The target is an acyl-CoA thioesterase from Pseudomonadota: MSFSLRLPVRFAHVDAAGIVFYPRYFEMLNAAVEDWFAARTGIGFAELHLERGLGVPTVKIDSQFVAPSRLGDMLTITITVERLGESSCALRYAIECNGEDRVRASAVLVCMNLDTGKSTPWPAAIRDRLAATDMIAIQSVA

The starting design is a 78-residue minibinder: MSEVYKKLLEIYEKMYKEIEGKEKEAVNLEQYKEMMKIEKEMAQNPELKKILKEHFGIEVDEKTNVLPVIYSLLKLNQ

This is the structural model for those sequences.
């Protein structure tokens, strides 16, 4: 199952030449993950942090930069769930503009206990909702 | 835990400044390769590896972009 959002490249994202500065892509992806998680589970990162003492950091990410993005481009960011573990979730990211690849990445998120800094199993309600997105009834991009 | 995040922030800021220092007026994918090379070299920092492994249980491989890993951890420090 995939999740998509659209994001215009703004002045805050670009360097002096008008191209997206390398670290800004990861900030865009991090924000997209927050939106994806809230849409998927019904529980936003703010609630996880403030009420449950949990976080969902990225612990692994492998990126390929295919082509630069420029000020004013309308990016489509797509997140696909590849695997769900007991304490982890593997995602695939794609950033495209007008159907052309800009960034591709694979990442692993973990459920983390904020008091200990260690991974912890997903709460059952969240795991069930993340697992439901693994259902084929959610249109895979295939 | 507060001290761990403080040290992690110092490492992040140093890495960010070095990546920023490779910014050029001309745009091309070669800039990204240079920035990723800095990221990869700084990922070998023994202090960073120790913090990630001992405090967070994270082991990074050679393919991992460490900048977003650190960034996502720093966002948890409230």
């Amino acid at each position: 199952m995939s999740f998509s959002l659209r994001l215009p490249v703004r002045f805050a994202h670009v360097d002096a030449a008008g191209i997206v500065f390398y670290p800004r892509y990861f900030e865009m992806l991090n924000a997209a993950v927050e939106d994806w998680f809230a849409a998927r589970t019904g529980i936003g990162f703010a609630e996880l942090h403030l009420e449950r003492g949990l976080g969902v950091p990225t612990v692994k990410i492998d990126s390929q930069f295919v082509a630069p993005s420029r000020l004013g481009d309308m990016l489509t960011i797509t997140i696909t769930v590849e695997r769900l573990g007991e304490s982890s979730c593997a995602l695939r990211y794609a950033i495209e503009c007008n159907g052309e690849d800009r960034v591709r990445a694979s990442a692993v998120l973990v459920c983390m206990n904020l008091d200990t800094g260690k991974s912890t199993p997903w709460p059952a309600a969240i795991r069930d909702r993340l697992a439901a997105t693994d259902m084929i009834a959610i249109q895979s991009v295939a | 835990m507060s001290e761990v995040y403080k040290k992690l922030l110092e490492i992040y800021e140093k890495m960010y400044k070095e990546i920023e220092g490779k910014e050029k007026e001309a745009v091309n994918l070669e800039q990204y390769k240079e920035m990723m090379k800095i990221e990869k070299e700084m990922a070998q920092n023994p202090e960073l590896k120790k913090i990630l492994k001992e405090h967070f249980g994270i082991e990074v491989d050679e393919k991992t972009n460490v900048l977003p890993v650190i960034y996502s951890l720093l966002k948890l420090n409230q």

The site has a largely aromatic patch, formed by target Phe21, Tyr22, Pro23, Phe26 and Phe65, that faces binder helices 1 and 2. The target stretch from Pro57 to Ser63 meets helix 4 and the preceding loop, while target Met112, Gly117 and Lys118 meet helix 3. All structures and binding outcomes here are predictions, with no experimental affinities behind them.

The first variant is Met36Ile+Asn65Ser. Met36 rests on target Tyr22 and Phe65, and Asn65 hydrogen-bonds to target Tyr22 and Ser63. The predicted outcome is essentially no change in affinity, so the starting design remains the current lead. Ile36 keeps both aromatic contacts. Ser65 loses those hydrogen bonds but retains the backbone pairing with target Ile61, which may matter more.

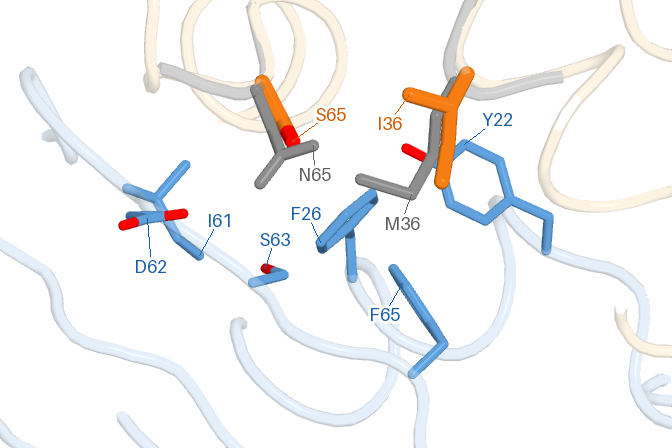
Asn65Ser and Met36Ile near target Tyr22, Ser63 and Phe65, with old side chains gray, new ones orange and target residues blue. In every panel, a dashed line is a polar contact in that particular model; the text counts only contacts that most of the models share.

In Tyr16Leu+Leu29Met, Tyr16 touches target Phe21 and Pro23 and hydrogen-bonds to Arg24, while Leu29 lies against target Phe65, Val66 and Ala67. Adding the pair should tighten binding, and it becomes the current lead. Leu16 keeps only Pro23, Met29 keeps all three partners, and binder Tyr12 gains a hydrogen bond to target Glu27. Flexible methionine may fit better, though neither substitution is tested alone.

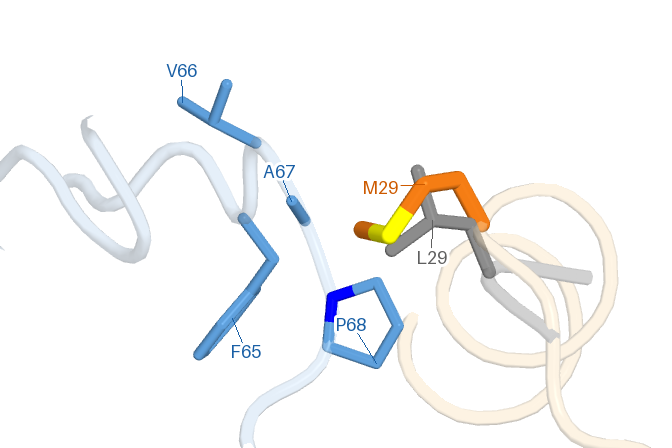
Leu29Met beside target Phe65, Val66, Ala67 and Pro68.

Asn28Gly+His55Asn alters a loop residue with no steady target contact and a histidine that grazes target Thr116 to Lys118. Carrying both, the binder is predicted to interact more strongly than the current lead, which it replaces. Neither position gains a contact, so the contacts leave this unexplained.

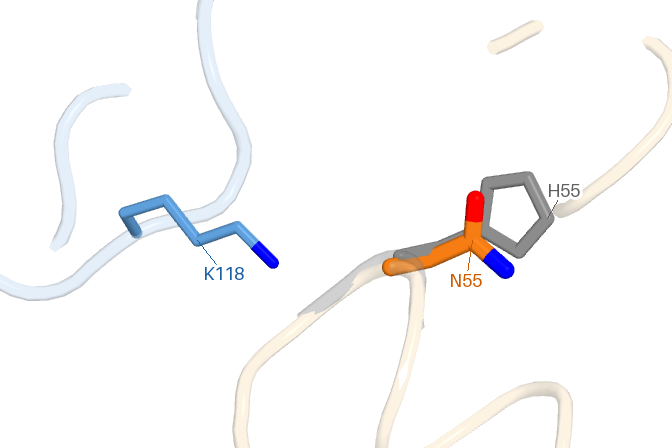
His55Asn near target Lys118.

In Thr64Asp+Asn65Asp+Val69Ile, Thr64 brushes target Lys60 and Ile61, Asn65 bonds to target Ile61 and Ser63, and Val69 sits on target Val59. The modelled interface becomes neither stronger nor weaker, and the lead stays. Asp64 forms a salt bridge with Lys60 and Ile69 reaches target Thr58. Asp65 keeps its hydrogen bonds but lies near target Asp62, where repulsion may offset those additions.

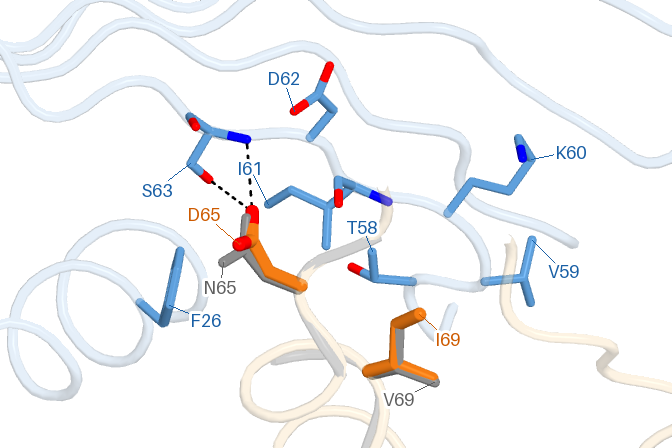
Asn65Asp and Val69Ile along target Thr58 to Ser63.

Tyr32Thr+Asn65Met+Lys75Thr changes Asn65 again, a lysine that skims target Asn30, and Tyr32, which hydrogen-bonds to the target Val20 backbone amid Tyr22, Tyr25 and Phe65. The predicted change in binding is a decrease. Thr32 retains only Phe65, while Met65 trades its Ser63 hydrogen bonds for more packing. Removing a well-surrounded ring is a likely cost.

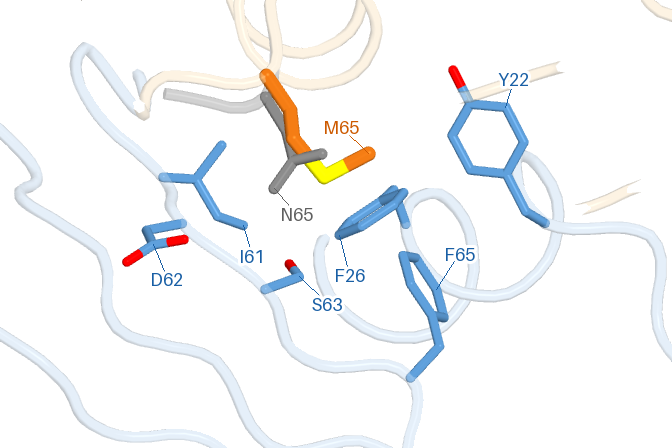
Asn65Met among target Tyr22, Phe26, Ser63 and Phe65.

Glu39Lys+Asn65Gln replaces a glutamate hydrogen-bonded to target Tyr22 and lengthens the amide beside target Ser63. The prediction is a loss of affinity. Lys39 leaves Tyr22 for a salt bridge with target Asp62, and although Gln65 bonds to Tyr22, binder residues 29, 32 and 35 each lose an aromatic contact. Helix 2 may sit less snugly.

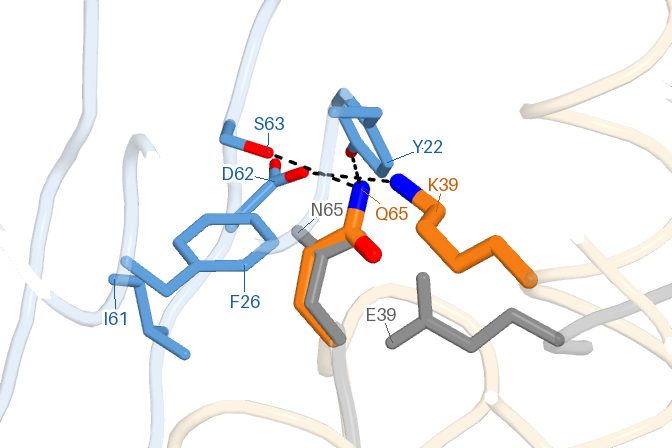
Asn65Gln and Glu39Lys near target Tyr22, Asp62 and Ser63.

In Glu54Asp+Asn65Leu+Val69Phe, Glu54 makes a backbone hydrogen bond to target Lys118, while Asn65 and Val69 line the target's Val59 to Ser63 strand. These substitutions should make binding far weaker. The Lys118 and Ser63 hydrogen bonds disappear, and binder Ser72 and Leu73 lose target Pro57 and Met112, respectively. Bulky Phe69 still touches Val59 and may wedge helix 4 away.

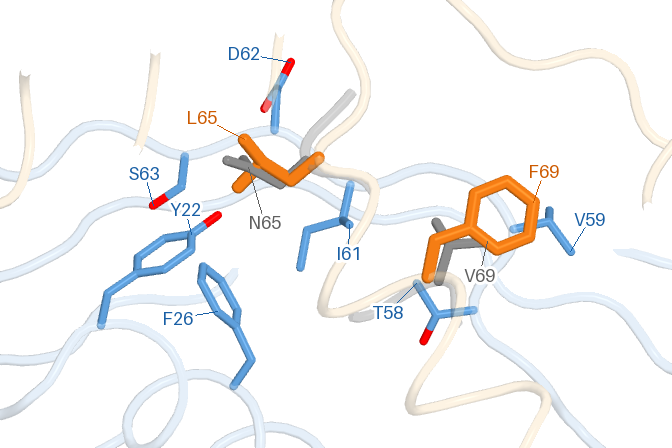
Asn65Leu and Val69Phe facing target Val59, Ile61 and Ser63.

Glu20Phe+Lys53Arg+Leu67Thr alters Glu20 on target Phe21, Lys53 at the fringe of target Lys118, and Leu67 on target Pro23. The binder's computed interaction is weaker than the current lead's. Phe20 and Arg53 find no new partners, and Thr67 has no steady contact, perhaps leaving Pro23 less well covered.

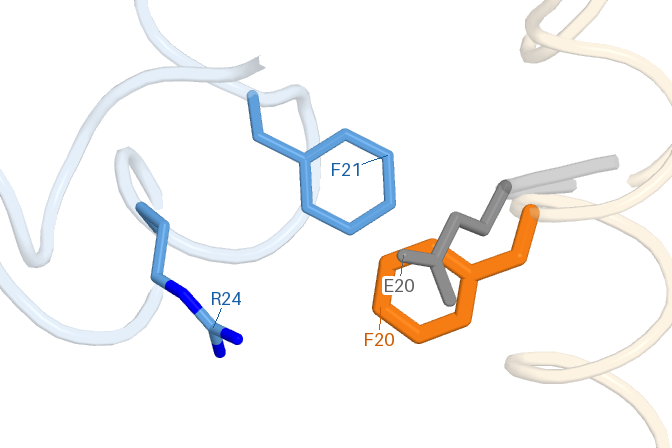
Glu20Phe near target Phe21 and Arg24.

In Phe56Ile+Tyr71Phe+Leu73Arg, Phe56 covers target Met112 and Gly117, Tyr71 meets target Glu27 and Asn30, and Leu73 touches target Pro57 and Met112. The interface is expected to weaken. All three replacements make only glancing contact, and charged arginine probably suits this nonpolar surface poorly.

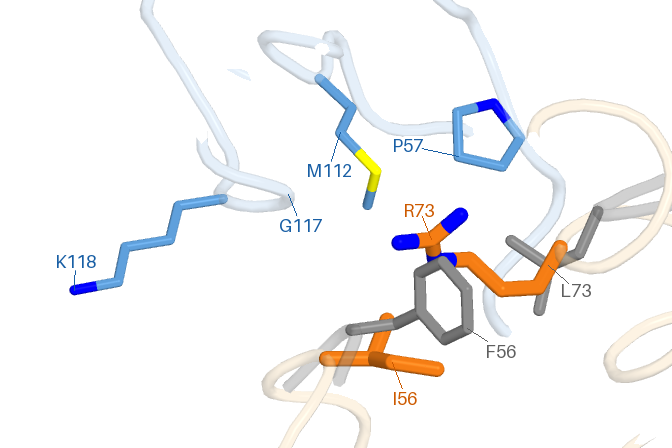
Phe56Ile and Leu73Arg near target Pro57, Met112 and Gly117.

Ile19Ser+Glu54Phe+Phe56Asn changes Ile19, which leans on target Phe21, and the helix 3 residues against target Met112, Gly117 and Lys118. Predicted binding decreases. Ser19 still touches Phe21, Phe54 preserves the backbone bond, and Asn56 keeps Met112 while bonding to the Gly117 backbone. The smaller polar side chains at 19 and 56 plausibly bury less nonpolar surface.

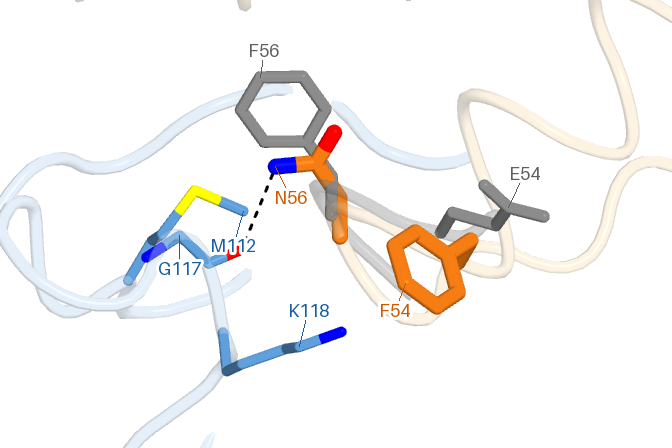
Phe56Asn and Glu54Phe beside target Met112, Gly117 and Lys118.

In Gln31His+Phe56Tyr, Gln31 scarcely reaches target Asp15, and Phe56 lies over target Met112 and Gly117. The predicted affinity is about the same, and the lead is retained. Tyr56 keeps both partners, suggesting that either ring serves. His31 engages target Phe21 and Tyr22, but contacts lost by binder Met35, Asn65 and Leu73 may balance this.

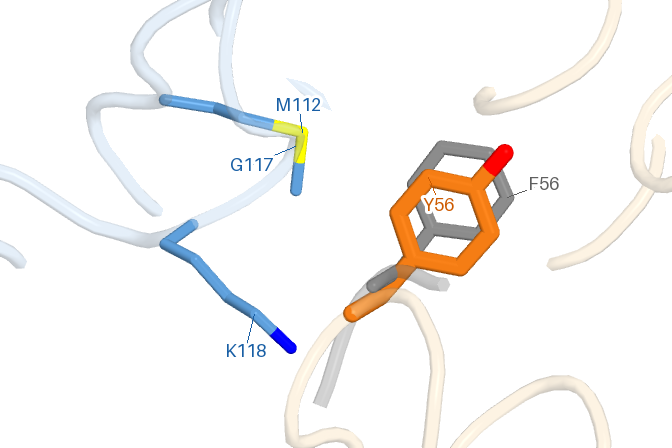
Phe56Tyr against target Met112 and Gly117.

Leu16Ala+Met36Ile replaces the leucine on target Pro23 and the methionine on target Tyr22 and Phe65. Together they should loosen binding. Ala16 loses steady contact, and Ile36 holds only Tyr22. Since Met36Ile appeared earlier in a neutral variant, suspicion falls on the alanine, though this time Phe65 is lost too.

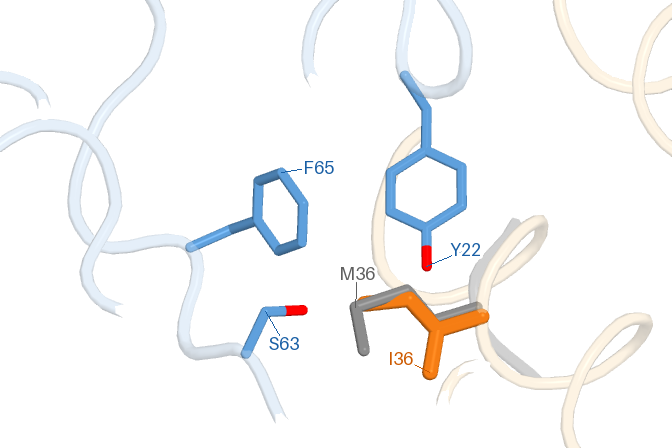
Met36Ile near target Tyr22, Ser63 and Phe65.

In Met36Gln+Glu39Asp+Leu76Val, Met36 and Glu39 both contact target Tyr22, and Leu76 touches target Gly55, Pro57 and Leu114. With these, the binder forms a stronger predicted interaction, and the variant becomes the current lead. Asp39 keeps the Tyr22 hydrogen bond, and Val76 gives up only Gly55. Gln36 preserves methionine's packing and adds hydrogen bonds to the side chain and backbone of target Ser63, a plausible but unisolated source of the gain.

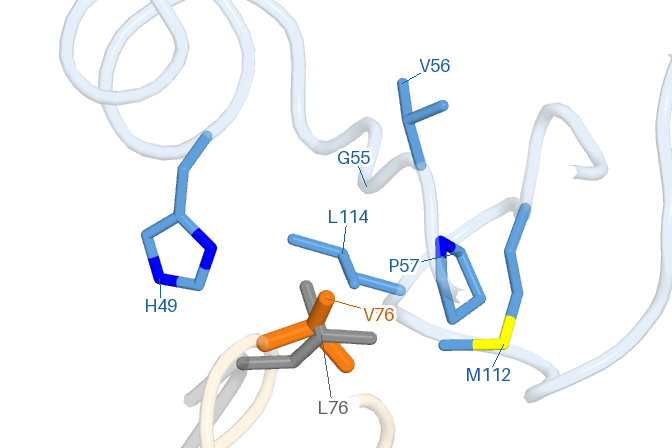
Leu76Val near target Gly55, Pro57 and Leu114.

Ile19Val+Gln36His+Leu73Thr changes that glutamine, Ile19 on target Phe21 to Pro23, and Leu73 on target Pro57. The modelled interface becomes weaker. Val19 keeps its partners, but His36 loses target Ser63 and Phe65, and Thr73 hardly reaches Pro57. A rigid ring probably cannot reproduce glutamine's bonding geometry.

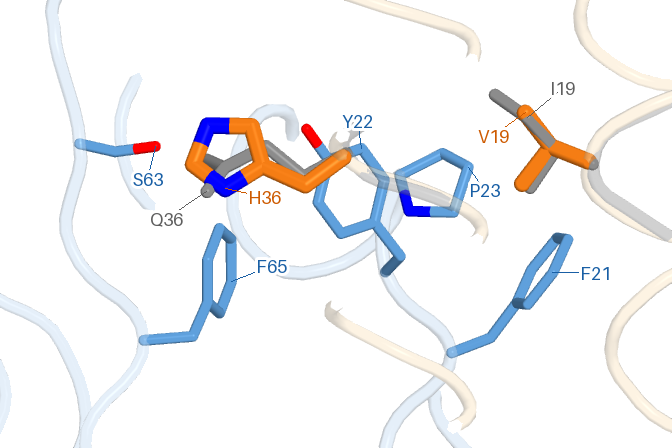
Ile19Val and Gln36His near target Phe21, Tyr22, Pro23, Ser63 and Phe65.

In Ile19Phe+Asn45Ser+Leu67His, Ile19 and Leu67 both touch target Tyr22 and Pro23, while Asn45 has no steady partner. The computed change in binding is negligible, so the lead stands. Phe19 keeps isoleucine's contacts and His67 adds target Phe26, suggesting room for rings at both positions without clear benefit.

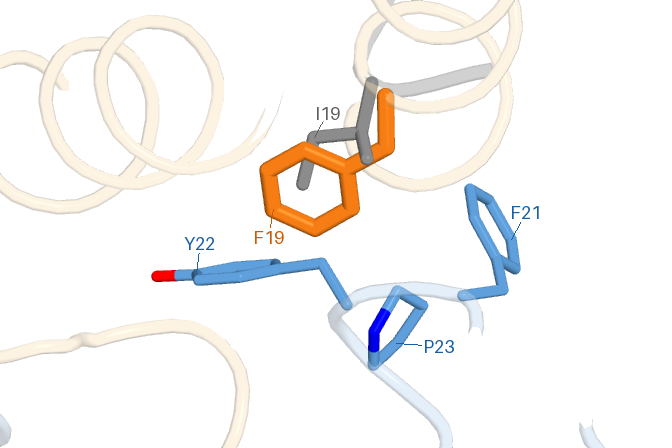
Ile19Phe against target Phe21, Tyr22 and Pro23.

Tyr32Phe+Asn55Thr changes the tyrosine bonded to the target Val20 backbone and an asparagine on the edge of target Thr116 to Lys118. The predicted outcome is lower affinity. Thr55 gains a backbone bond to Lys118. Phe32 keeps its aromatic neighbours but loses the Val20 bond and target Pro68. As with Tyr32Thr, this points to tyrosine's hydroxyl, although both variants carry other substitutions.

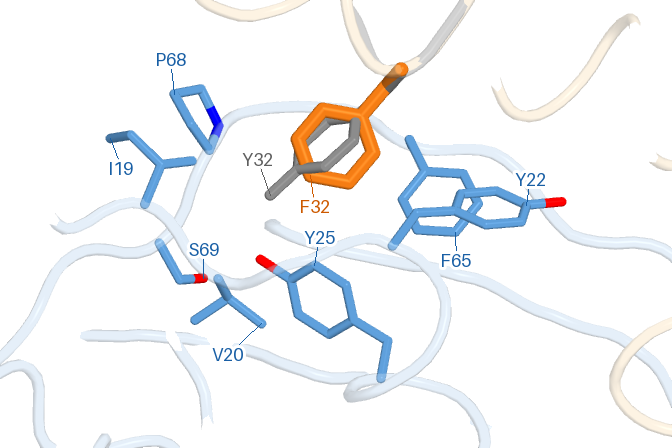
Tyr32Phe among target Val20, Tyr22, Tyr25, Phe65 and Pro68.

The best design carries Tyr16Leu+Asn28Gly+Leu29Met+Met36Gln+Glu39Asp+His55Asn+Leu76Val and is predicted, with a confidently modelled interface, to bind far better than the start.

Its sequence is: MSEVYKKLLEIYEKMLKEIEGKEKEAVGMEQYKEMQKIDKEMAQNPELKKILKENFGIEVDEKTNVLPVIYSLLKVNQ

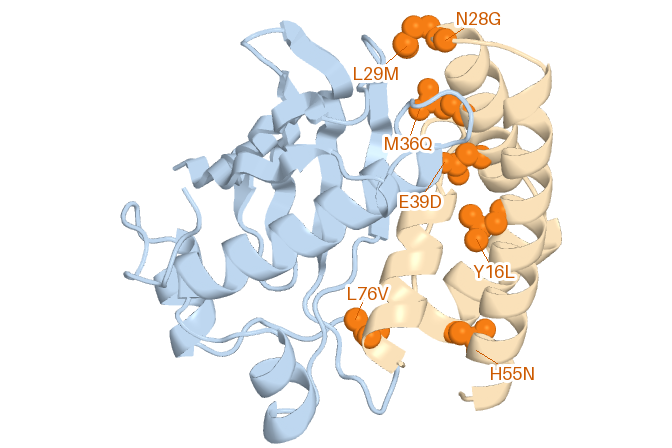
The final complex, with the target pale blue, the binder pale orange and the side chains that differ from the start as orange spheres.

Allowing that substitutions always came in groups, the predictions favor a binder that covers the target's aromatic patch while satisfying the polar groups within it. That means tyrosine at binder position 32 for target Val20, glutamine at 36 for target Ser63 and Phe65, and an acid at 39 for target Tyr22. Around these, they favor substantial, mostly nonpolar side chains at binder positions 16, 19, 29 and 67. Binder position 65 pairs with the target Ile61 backbone and tolerates small polar residues, whereas every variant with methionine, glutamine or leucine there fares worse.

On the other flank, the predictions favor an aromatic ring at binder position 56 over target Met112, and aliphatic residues at 69, 73 and 76 along target Val59, Pro57 and Leu114. They argue against a bulky ring at 69, polar or charged residues at 73, truncation at 16, and giving up established packing for a new salt bridge.